A proline, set in a loop between a threonine and a leucine, is the most distinctive residue of this site on the methylmalonyl-CoA carboxyltransferase 1.3S subunit from Bacteroidota.

Target: MNGQTRSVEVADKKAGVKKIAHTKATADTHIGTPLQGMLSKVFVKPGDQVKKNTPLFTIEAMKMETTITAPKDFKIEKVVLAEGNLVEADDLVLETN

Starting antibody Fv: VH: QVQLVQSGAEVKKPGSSVKVSCKASGGNFSRHKYSWVRQAPGQGLEWMGWIYPLYEVPNYAQKFQGRVIITADESSNTAYMELNSLKSEDTAVYYCAKMLTKLDMPDPNEDVRALDIWGQGTMVTVSS VL: DIVLTQTPLSLPVSLGDQASISCRSSQSLLYSNGNTYLHWYLQKPGQSPKLLIYKVSNRFSGVPDRFSGSGSGTDFTLKISRVEAEDLGVYFCSQNYNNITITFGAGTKLELK

Predicted complex (target, then binder):
Amino acid sequence: MNGQTRSVEVADKKAGVKKIAHTKATADTHIGTPLQGMLSKVFVKPGDQVKKNTPLFTIEAMKMETTITAPKDFKIEKVVLAEGNLVEADDLVLETN
Amino acid sequence: QVQLVQSGAEVKKPGSSVKVSCKASGGNFSRHKYSWVRQAPGQGLEWMGWIYPLYEVPNYAQKFQGRVIITADESSNTAYMELNSLKSEDTAVYYCAKMLTKLDMPDPNEDVRALDIWGQGTMVTVSS
Amino acid sequence: DIVLTQTPLSLPVSLGDQASISCRSSQSLLYSNGNTYLHWYLQKPGQSPKLLIYKVSNRFSGVPDRFSGSGSGTDFTLKISRVEAEDLGVYFCSQNYNNITITFGAGTKLELK
């Protein structure tokens, strides 16, 4: 549990198509996504010090783009998911201090 | 156990706005989505939108886009729905409702997406 | 938007009857994770709606076992094995397939003959 969790493919080799399960945001230092879609842009990198309302990333769904902003001041410790990933609600995107 | 208590009935004139409040008790306010659903007299349920207070992200039904503003105040555990440019057809009972999430379930892998707790409703009457 | 069509819109019954209510979705509600996000609510006269059945067939806390839900894909059914007076009201199906938008069926009024 060192926070290096990337999307984990739940393998079913005989069933064919695999679904990628991502780690969920469950802690106060986790920033997840409120909705499903494509993680289209990530504006931050590890080490960044951000203030409340700083844009963090965007989710594209239903031909609309939603910007997720910082709920408080913190430092970005890790970017868990890269741009282009398909995400579900509450998937972990960032870790903070 | 979460309870949702809404503000009282309102009588409004066409063209005005109304803002209905929904106070949550029982904790974890910011980690739940809250929907607003209205019901005109003798009619069915109509979803208006939700807010996810942790992210301060609302989402609106297309019909209400541009007229509705849904907000949340984490310090008071209160969600708000404001409907602008009121018309007589906006006369309805307005409900807030909490979404049951995996955080509410004994099994954290159980994903439900249903509205488990509803407020008592707020009658808004629009008449000249 | 996903359209839910309920039939019948009105269901007159005698107490003790079996009742059956249909909900049909304009698209499959089976999500990629294996869940089907079709729910049933009951609104008794003068009350707020209450969750009755979630994800097709799961009874919510406190719901009597005379209520059962079934179906898959686009076709769903709510059954009441023996209607009691407290069961009268309007039943709504609802979907939250994409966790973004919610829609409701038009409702089915369960009422005495």

H: and L: mark the binder's heavy and light chains, each numbered sequentially; unprefixed residues are the target's. Every structure and outcome here is computed, and none has been measured. Each variant is made from the reference, the best design so far. The first reference has no reliably modelled pose.

Is the variant with L:Tyr31→Asn and L:Asn33→Trp predicted to bind worse than the reference? Yes, worse. The edits remove one aromatic ring from CDR-L1 and add a larger one nearby. Neither design docks convincingly, so contacts cannot explain the loss.

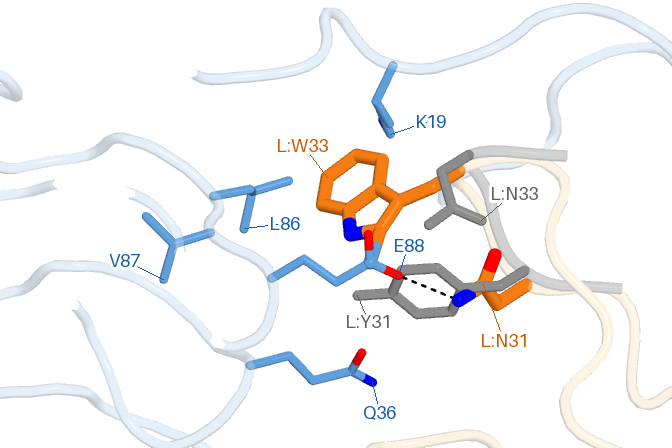
L:Tyr31→Asn and L:Asn33→Trp near Lys19, Gln36 and Glu88, with the old binder laid onto the new pose, old side chains gray, new ones orange and target residues blue. Only one of the repeated predictions is pictured each time, with dashes for its possible hydrogen bonds; the text goes by what most predictions agree on, which may be fewer bonds.

If the H:Tyr52→Lys variant were built, would it be expected to beat the reference? Probably not; it would fall short. A flexible, charged chain replaces a CDR-H2 ring, and the binder's placement stays uncertain.

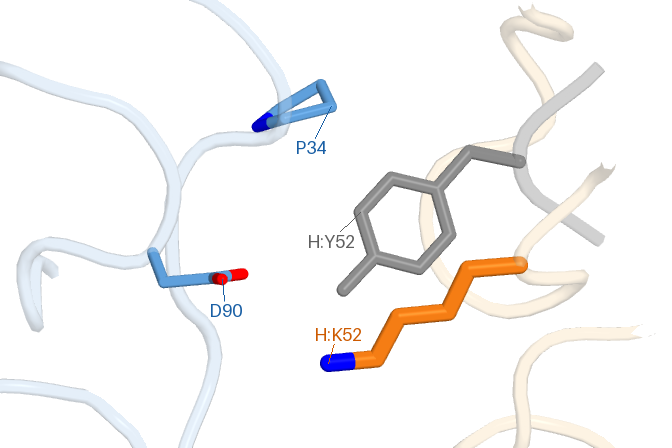
H:Tyr52→Lys with Pro34 and Asp90.

Does H:Tyr52→Phe weaken the modelled interaction? Yes, it weakens it. Only the hydroxyl is removed, which suggests that this group matters, though there is no dependable pose to show why.

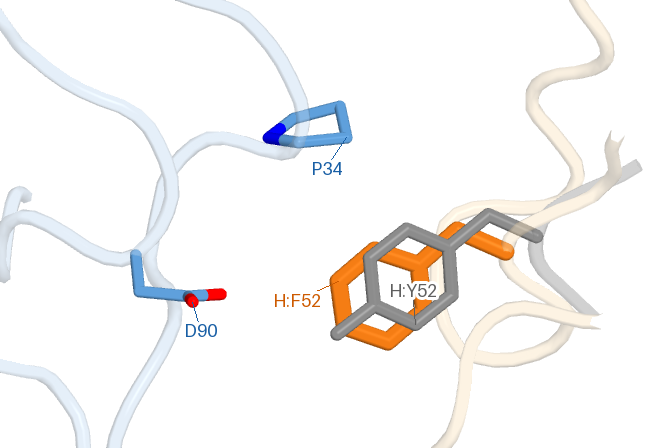
H:Tyr52→Phe beside Pro34 and Asp90.

Would swapping the reference for the variant with H:Lys33→Val and L:Asn33→Tyr improve predicted binding? No, it is a setback. CDR-H1 loses a charge and CDR-L1 gains a ring. With the pose still unresolved, neither edit can be singled out.

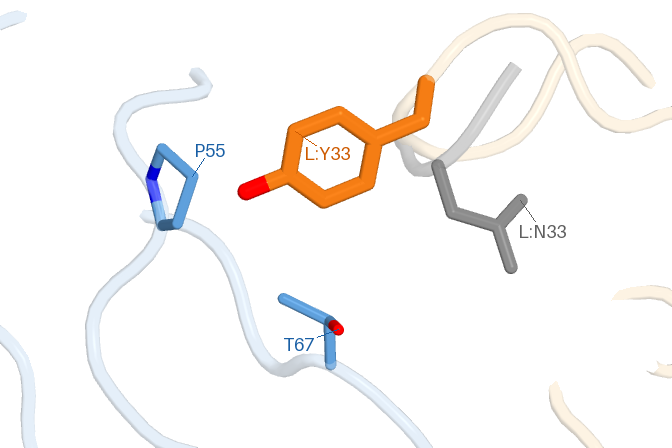
L:Asn33→Tyr with Pro55 and Thr67, the old binder laid onto the new pose.

How does the variant with L:Ser32→Asn and L:Thr101→Arg compare in predicted affinity? It outperforms the reference, and both edits carry forward. A credible pose now appears: L:Asn32 in CDR-L1 brushes Lys19 and Glu88, while L:Arg101 in CDR-L3 rests against Met62. Arginine's long chain may reach where threonine cannot, but the edits share the credit.

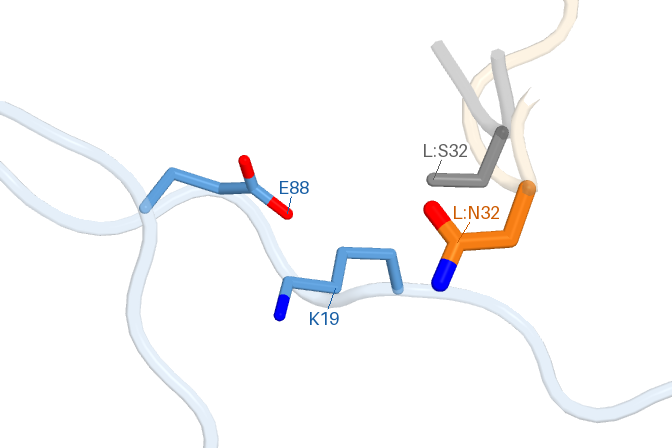
L:Ser32→Asn with Lys19 and Glu88.

If H:Tyr55→Phe and H:Leu103→Ile were made, would the predicted binding be stronger or weaker? Much weaker. In the reference, H:Tyr55 of CDR-H2 lies along Gly32, Thr33 and Pro34 and hydrogen-bonds to the Gly32 backbone. H:Leu103 in CDR-H3 has no lasting contact. The variant loses its defined pose, plausibly because phenylalanine lacks the hydroxyl, although isoleucine may contribute.

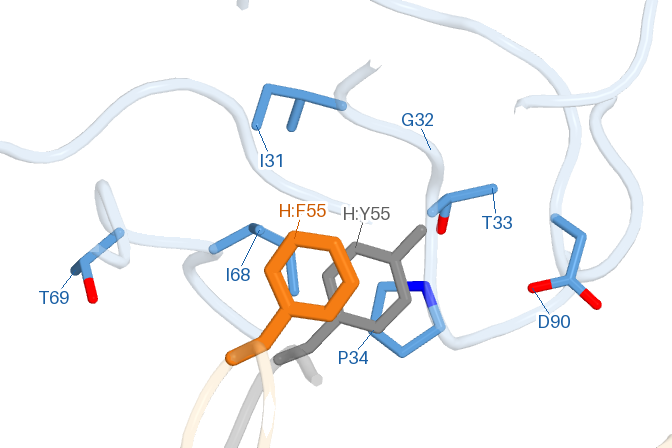
H:Tyr55→Phe among Gly32, Thr33, Pro34 and Ile68.

Is the variant with H:Tyr55→Asn and L:Asn98→Leu predicted to bind worse? Yes, far worse, and its placement becomes unreliable. Asparagine can form hydrogen bonds but lacks tyrosine's reach and flat face for covering Gly32 to Pro34. In CDR-L3, L:Asn98 bonds to Gln36 through its own backbone, so leucine could disturb that bond indirectly by reshaping the loop.

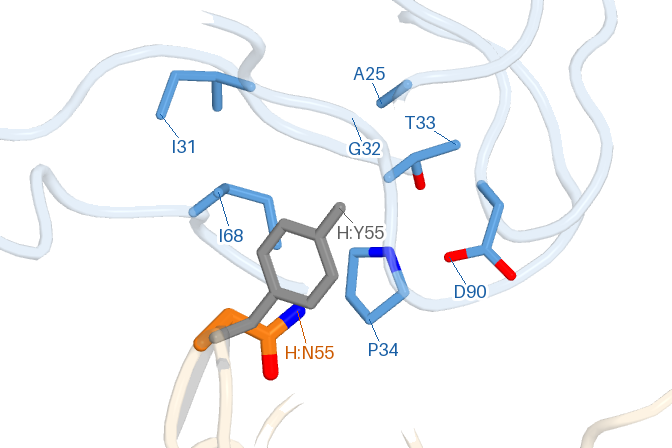
H:Tyr55→Asn near Gly32, Thr33 and Pro34, the variant laid onto the earlier design's pose.

Would a variant with H:Arg31→Val and L:Asn98→Leu be expected to beat the reference? Probably not; it would fall far short. H:Arg31 in CDR-H1 forms a salt bridge with Asp28 and a hydrogen bond to the Ala27 backbone, and valine's side chain can supply neither. No clear pose survives, though the light-chain edit may share the blame.

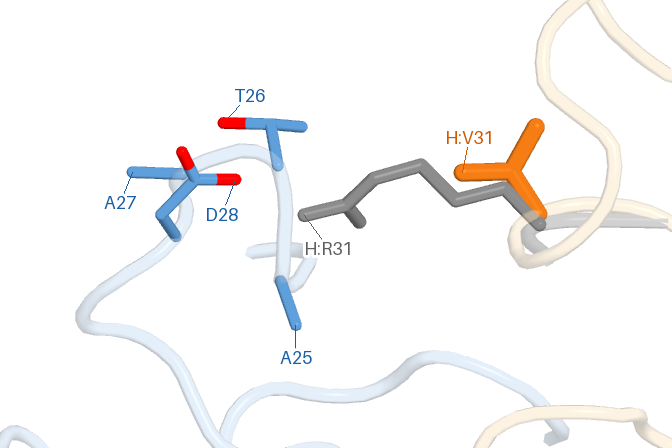
H:Arg31→Val near Ala27 and Asp28, the variant laid onto the earlier design's pose.

Do H:Tyr55→Phe and L:Asn32→Tyr weaken the modelled interaction? Yes, greatly, leaving the docking uncertain. A bulky ring replaces L:Asn32 at its glancing contact with Lys19 and Glu88, and H:Tyr55 again loses its hydroxyl. Two large losses with different companion edits point toward the bond to Gly32, without isolating it.

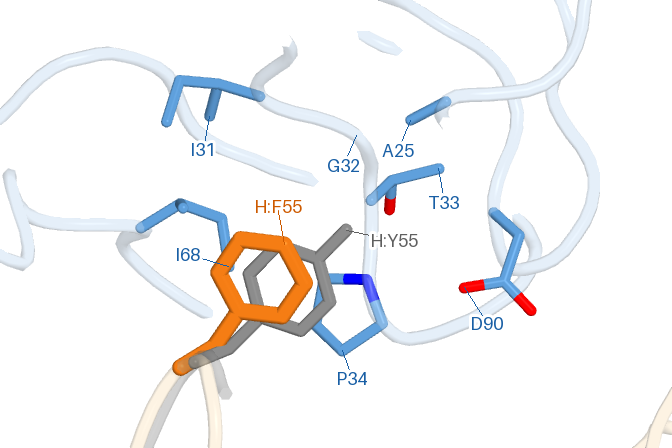
H:Tyr55→Phe near Gly32, Thr33 and Pro34, the variant laid onto the earlier design's pose.

Would switching to the variant with H:Tyr52→His and H:Leu54→Met improve predicted binding? No, it is a setback, with no trustworthy pose. In the reference, H:Tyr52 presses against Pro34 and Asp90 and hydrogen-bonds to Asp90, while neighbouring H:Leu54 grazes Pro71. Histidine's smaller ring may not serve both partners, but the effect of methionine cannot be separated out.

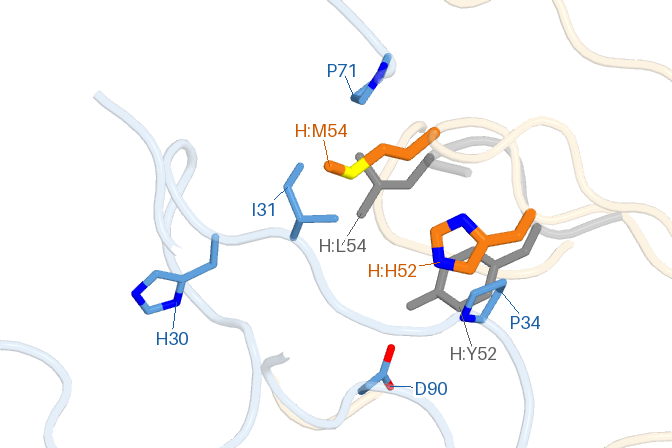
H:Tyr52→His and H:Leu54→Met with Pro34, Pro71 and Asp90.

How does the variant with H:Arg31→Glu and L:Asn98→Leu compare in predicted affinity? It falls far short of the reference and no longer settles in place. Glutamate puts a negative charge where arginine pairs with Asp28, so repulsion is plausible. Yet all three variants carrying L:Asn98→Leu fare very poorly, and that edit could account for much of the loss.

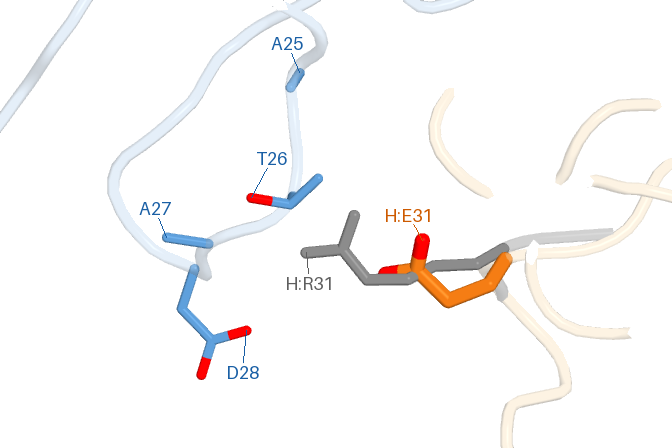
H:Arg31→Glu near Ala27 and Asp28, the variant laid onto the earlier design's pose.

If H:Tyr52→Arg were made, would the predicted binding be stronger or weaker? Much weaker, and the pose becomes doubtful. Arginine could in principle pair with Asp90, but like lysine it fails to replace tyrosine. Together with the phenylalanine and histidine results, this suggests the position needs both a ring against Pro34 and a hydroxyl that reaches Asp90.

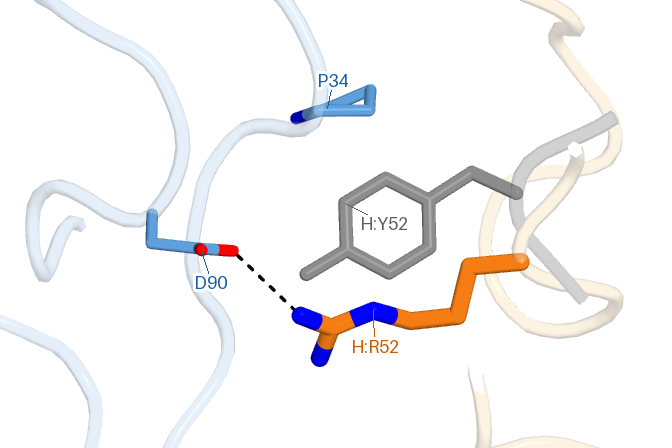
H:Tyr52→Arg with Pro34 and Asp90.

Is the variant with H:Trp50→Tyr and H:Leu103→Val predicted to bind worse? Yes, far worse, with no well-defined pose. H:Trp50 in CDR-H2 only skims Pro34, and H:Leu103 has no stable partner, so direct contacts explain little. Both edits shrink a side chain, perhaps removing support for the binding loops.

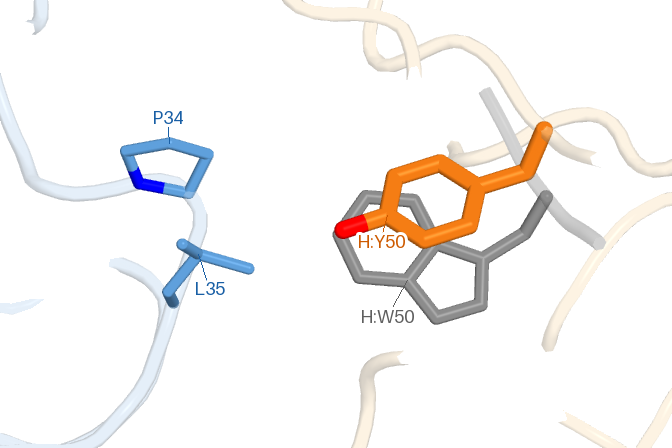
H:Trp50→Tyr with Pro34 and Leu35.

If the H:Lys102→Pro variant were built, would it be expected to beat the reference? Most likely, yes, by a wide margin, and it becomes the new reference. The CDR-H3 lysine makes no persistent contact, whereas proline nestles against Lys24 and Asp90. It may stiffen the loop, and it removes a positive charge that could repel Lys24.

The pose shifts as well. H:Arg31 gains a hydrogen bond to the His30 backbone, H:Leu54 settles onto Pro71, and H:Tyr55 meets Ile68. The salt bridge from H:Arg31 to Asp28 disappears, as does the contact between L:Ile100 and Leu35, so neither seems essential.

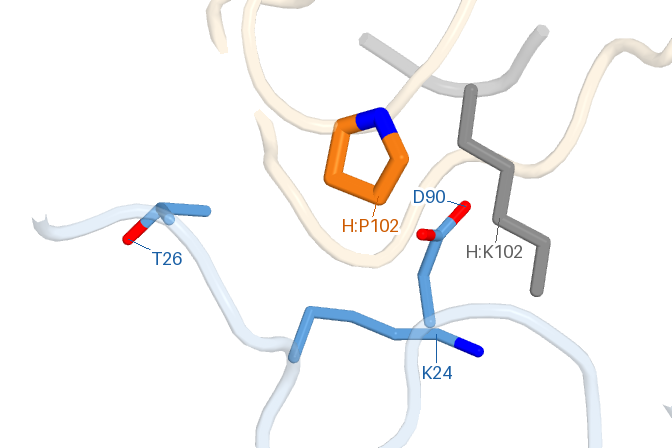
H:Lys102→Pro with Lys24, Thr26 and Asp90.

Do H:Thr101→Ser and L:Tyr97→Thr weaken the modelled interaction? No, it tightens, and both edits join the reference. The CDR-H3 threonine's faint contact with Asp90 vanishes with serine, neither residue at L:97 in CDR-L3 engages the target consistently, and L:Ile100 loses its packing against Gln36. These contacts do not explain the gain; smaller side chains may let the loops sit more comfortably.

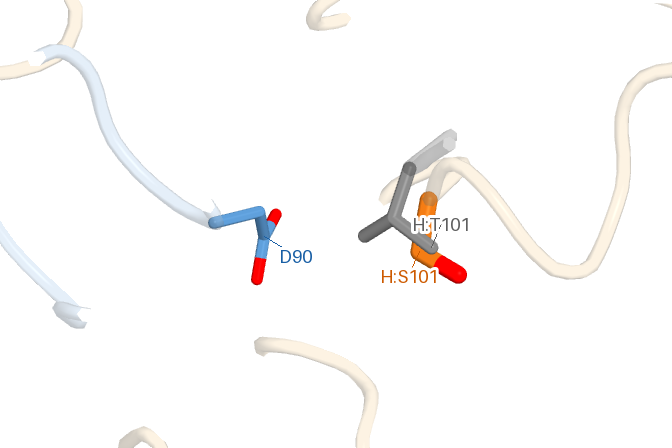
H:Thr101→Ser with Asp90.

Would adopting the variant with H:Pro58→Val and L:Asn99→Thr improve predicted binding? No, it is a lateral change, and the reference stays. Neither proline nor valine at H:58 in CDR-H2 holds a target contact. In CDR-L3, L:Asn99 lightly touches Gln36 and Ala89, whereas threonine fits against Gln36 and hydrogen-bonds to it. That added bond brings the pair no net gain.

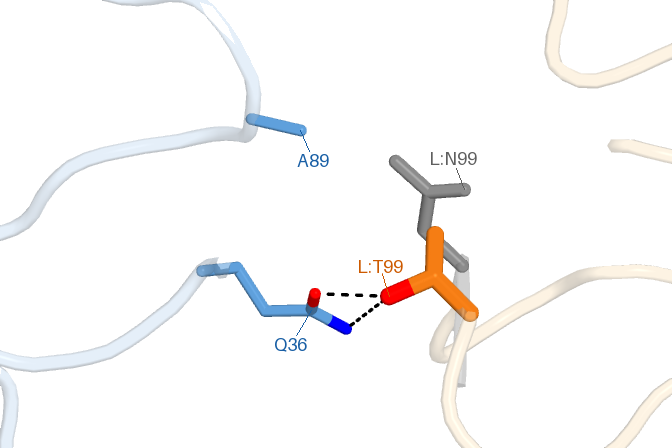
L:Asn99→Thr with Gln36 and Ala89.

The best design overall carries L:Ser32→Asn, L:Thr101→Arg, H:Lys102→Pro, H:Thr101→Ser and L:Tyr97→Thr. It is predicted to bind far better than the start, with a confidently modelled interface.

Final design: VH: QVQLVQSGAEVKKPGSSVKVSCKASGGNFSRHKYSWVRQAPGQGLEWMGWIYPLYEVPNYAQKFQGRVIITADESSNTAYMELNSLKSEDTAVYYCAKMLSPLDMPDPNEDVRALDIWGQGTMVTVSS VL: DIVLTQTPLSLPVSLGDQASISCRSSQSLLYNNGNTYLHWYLQKPGQSPKLLIYKVSNRFSGVPDRFSGSGSGTDFTLKISRVEAEDLGVYFCSQNTNNIRITFGAGTKLELK

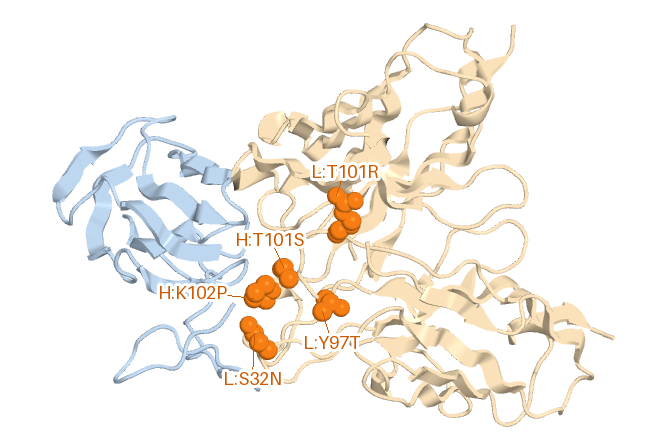
The whole final complex, with the target pale blue, the binder pale orange and side chains that differ from the start as orange spheres.

The predictions favor a binder that surrounds Pro34 with rings and offers hydrogen bonds to the nearby backbone. H:Tyr52 covers Pro34 and bonds to Asp90, while H:Tyr55 covers Gly32 and Pro34 and bonds to the Gly32 backbone. H:Lys33 bonds to the Pro34 backbone, and H:Arg31 to those of Ala27 and His30. Nonpolar side chains complete this face: H:Val57 against Pro34, H:Trp50 against Leu35, H:Leu54 against Pro71 and H:Leu103 against Thr26. At H:102, beside Lys24 and Asp90, compact proline is strongly preferred to lysine.

On the polar side, Glu88 takes a salt bridge from H:Arg113 and a hydrogen bond from L:Tyr31. Gln36 bonds to that same tyrosine and to the backbone of L:Asn98.

The predictions weigh most clearly against replacing H:Tyr52, even with phenylalanine or a positive charge. On the less certain evidence of paired edits, they also discourage replacing H:Tyr55, H:Arg31 or L:Asn98, or shrinking H:Trp50 and H:Leu103 together.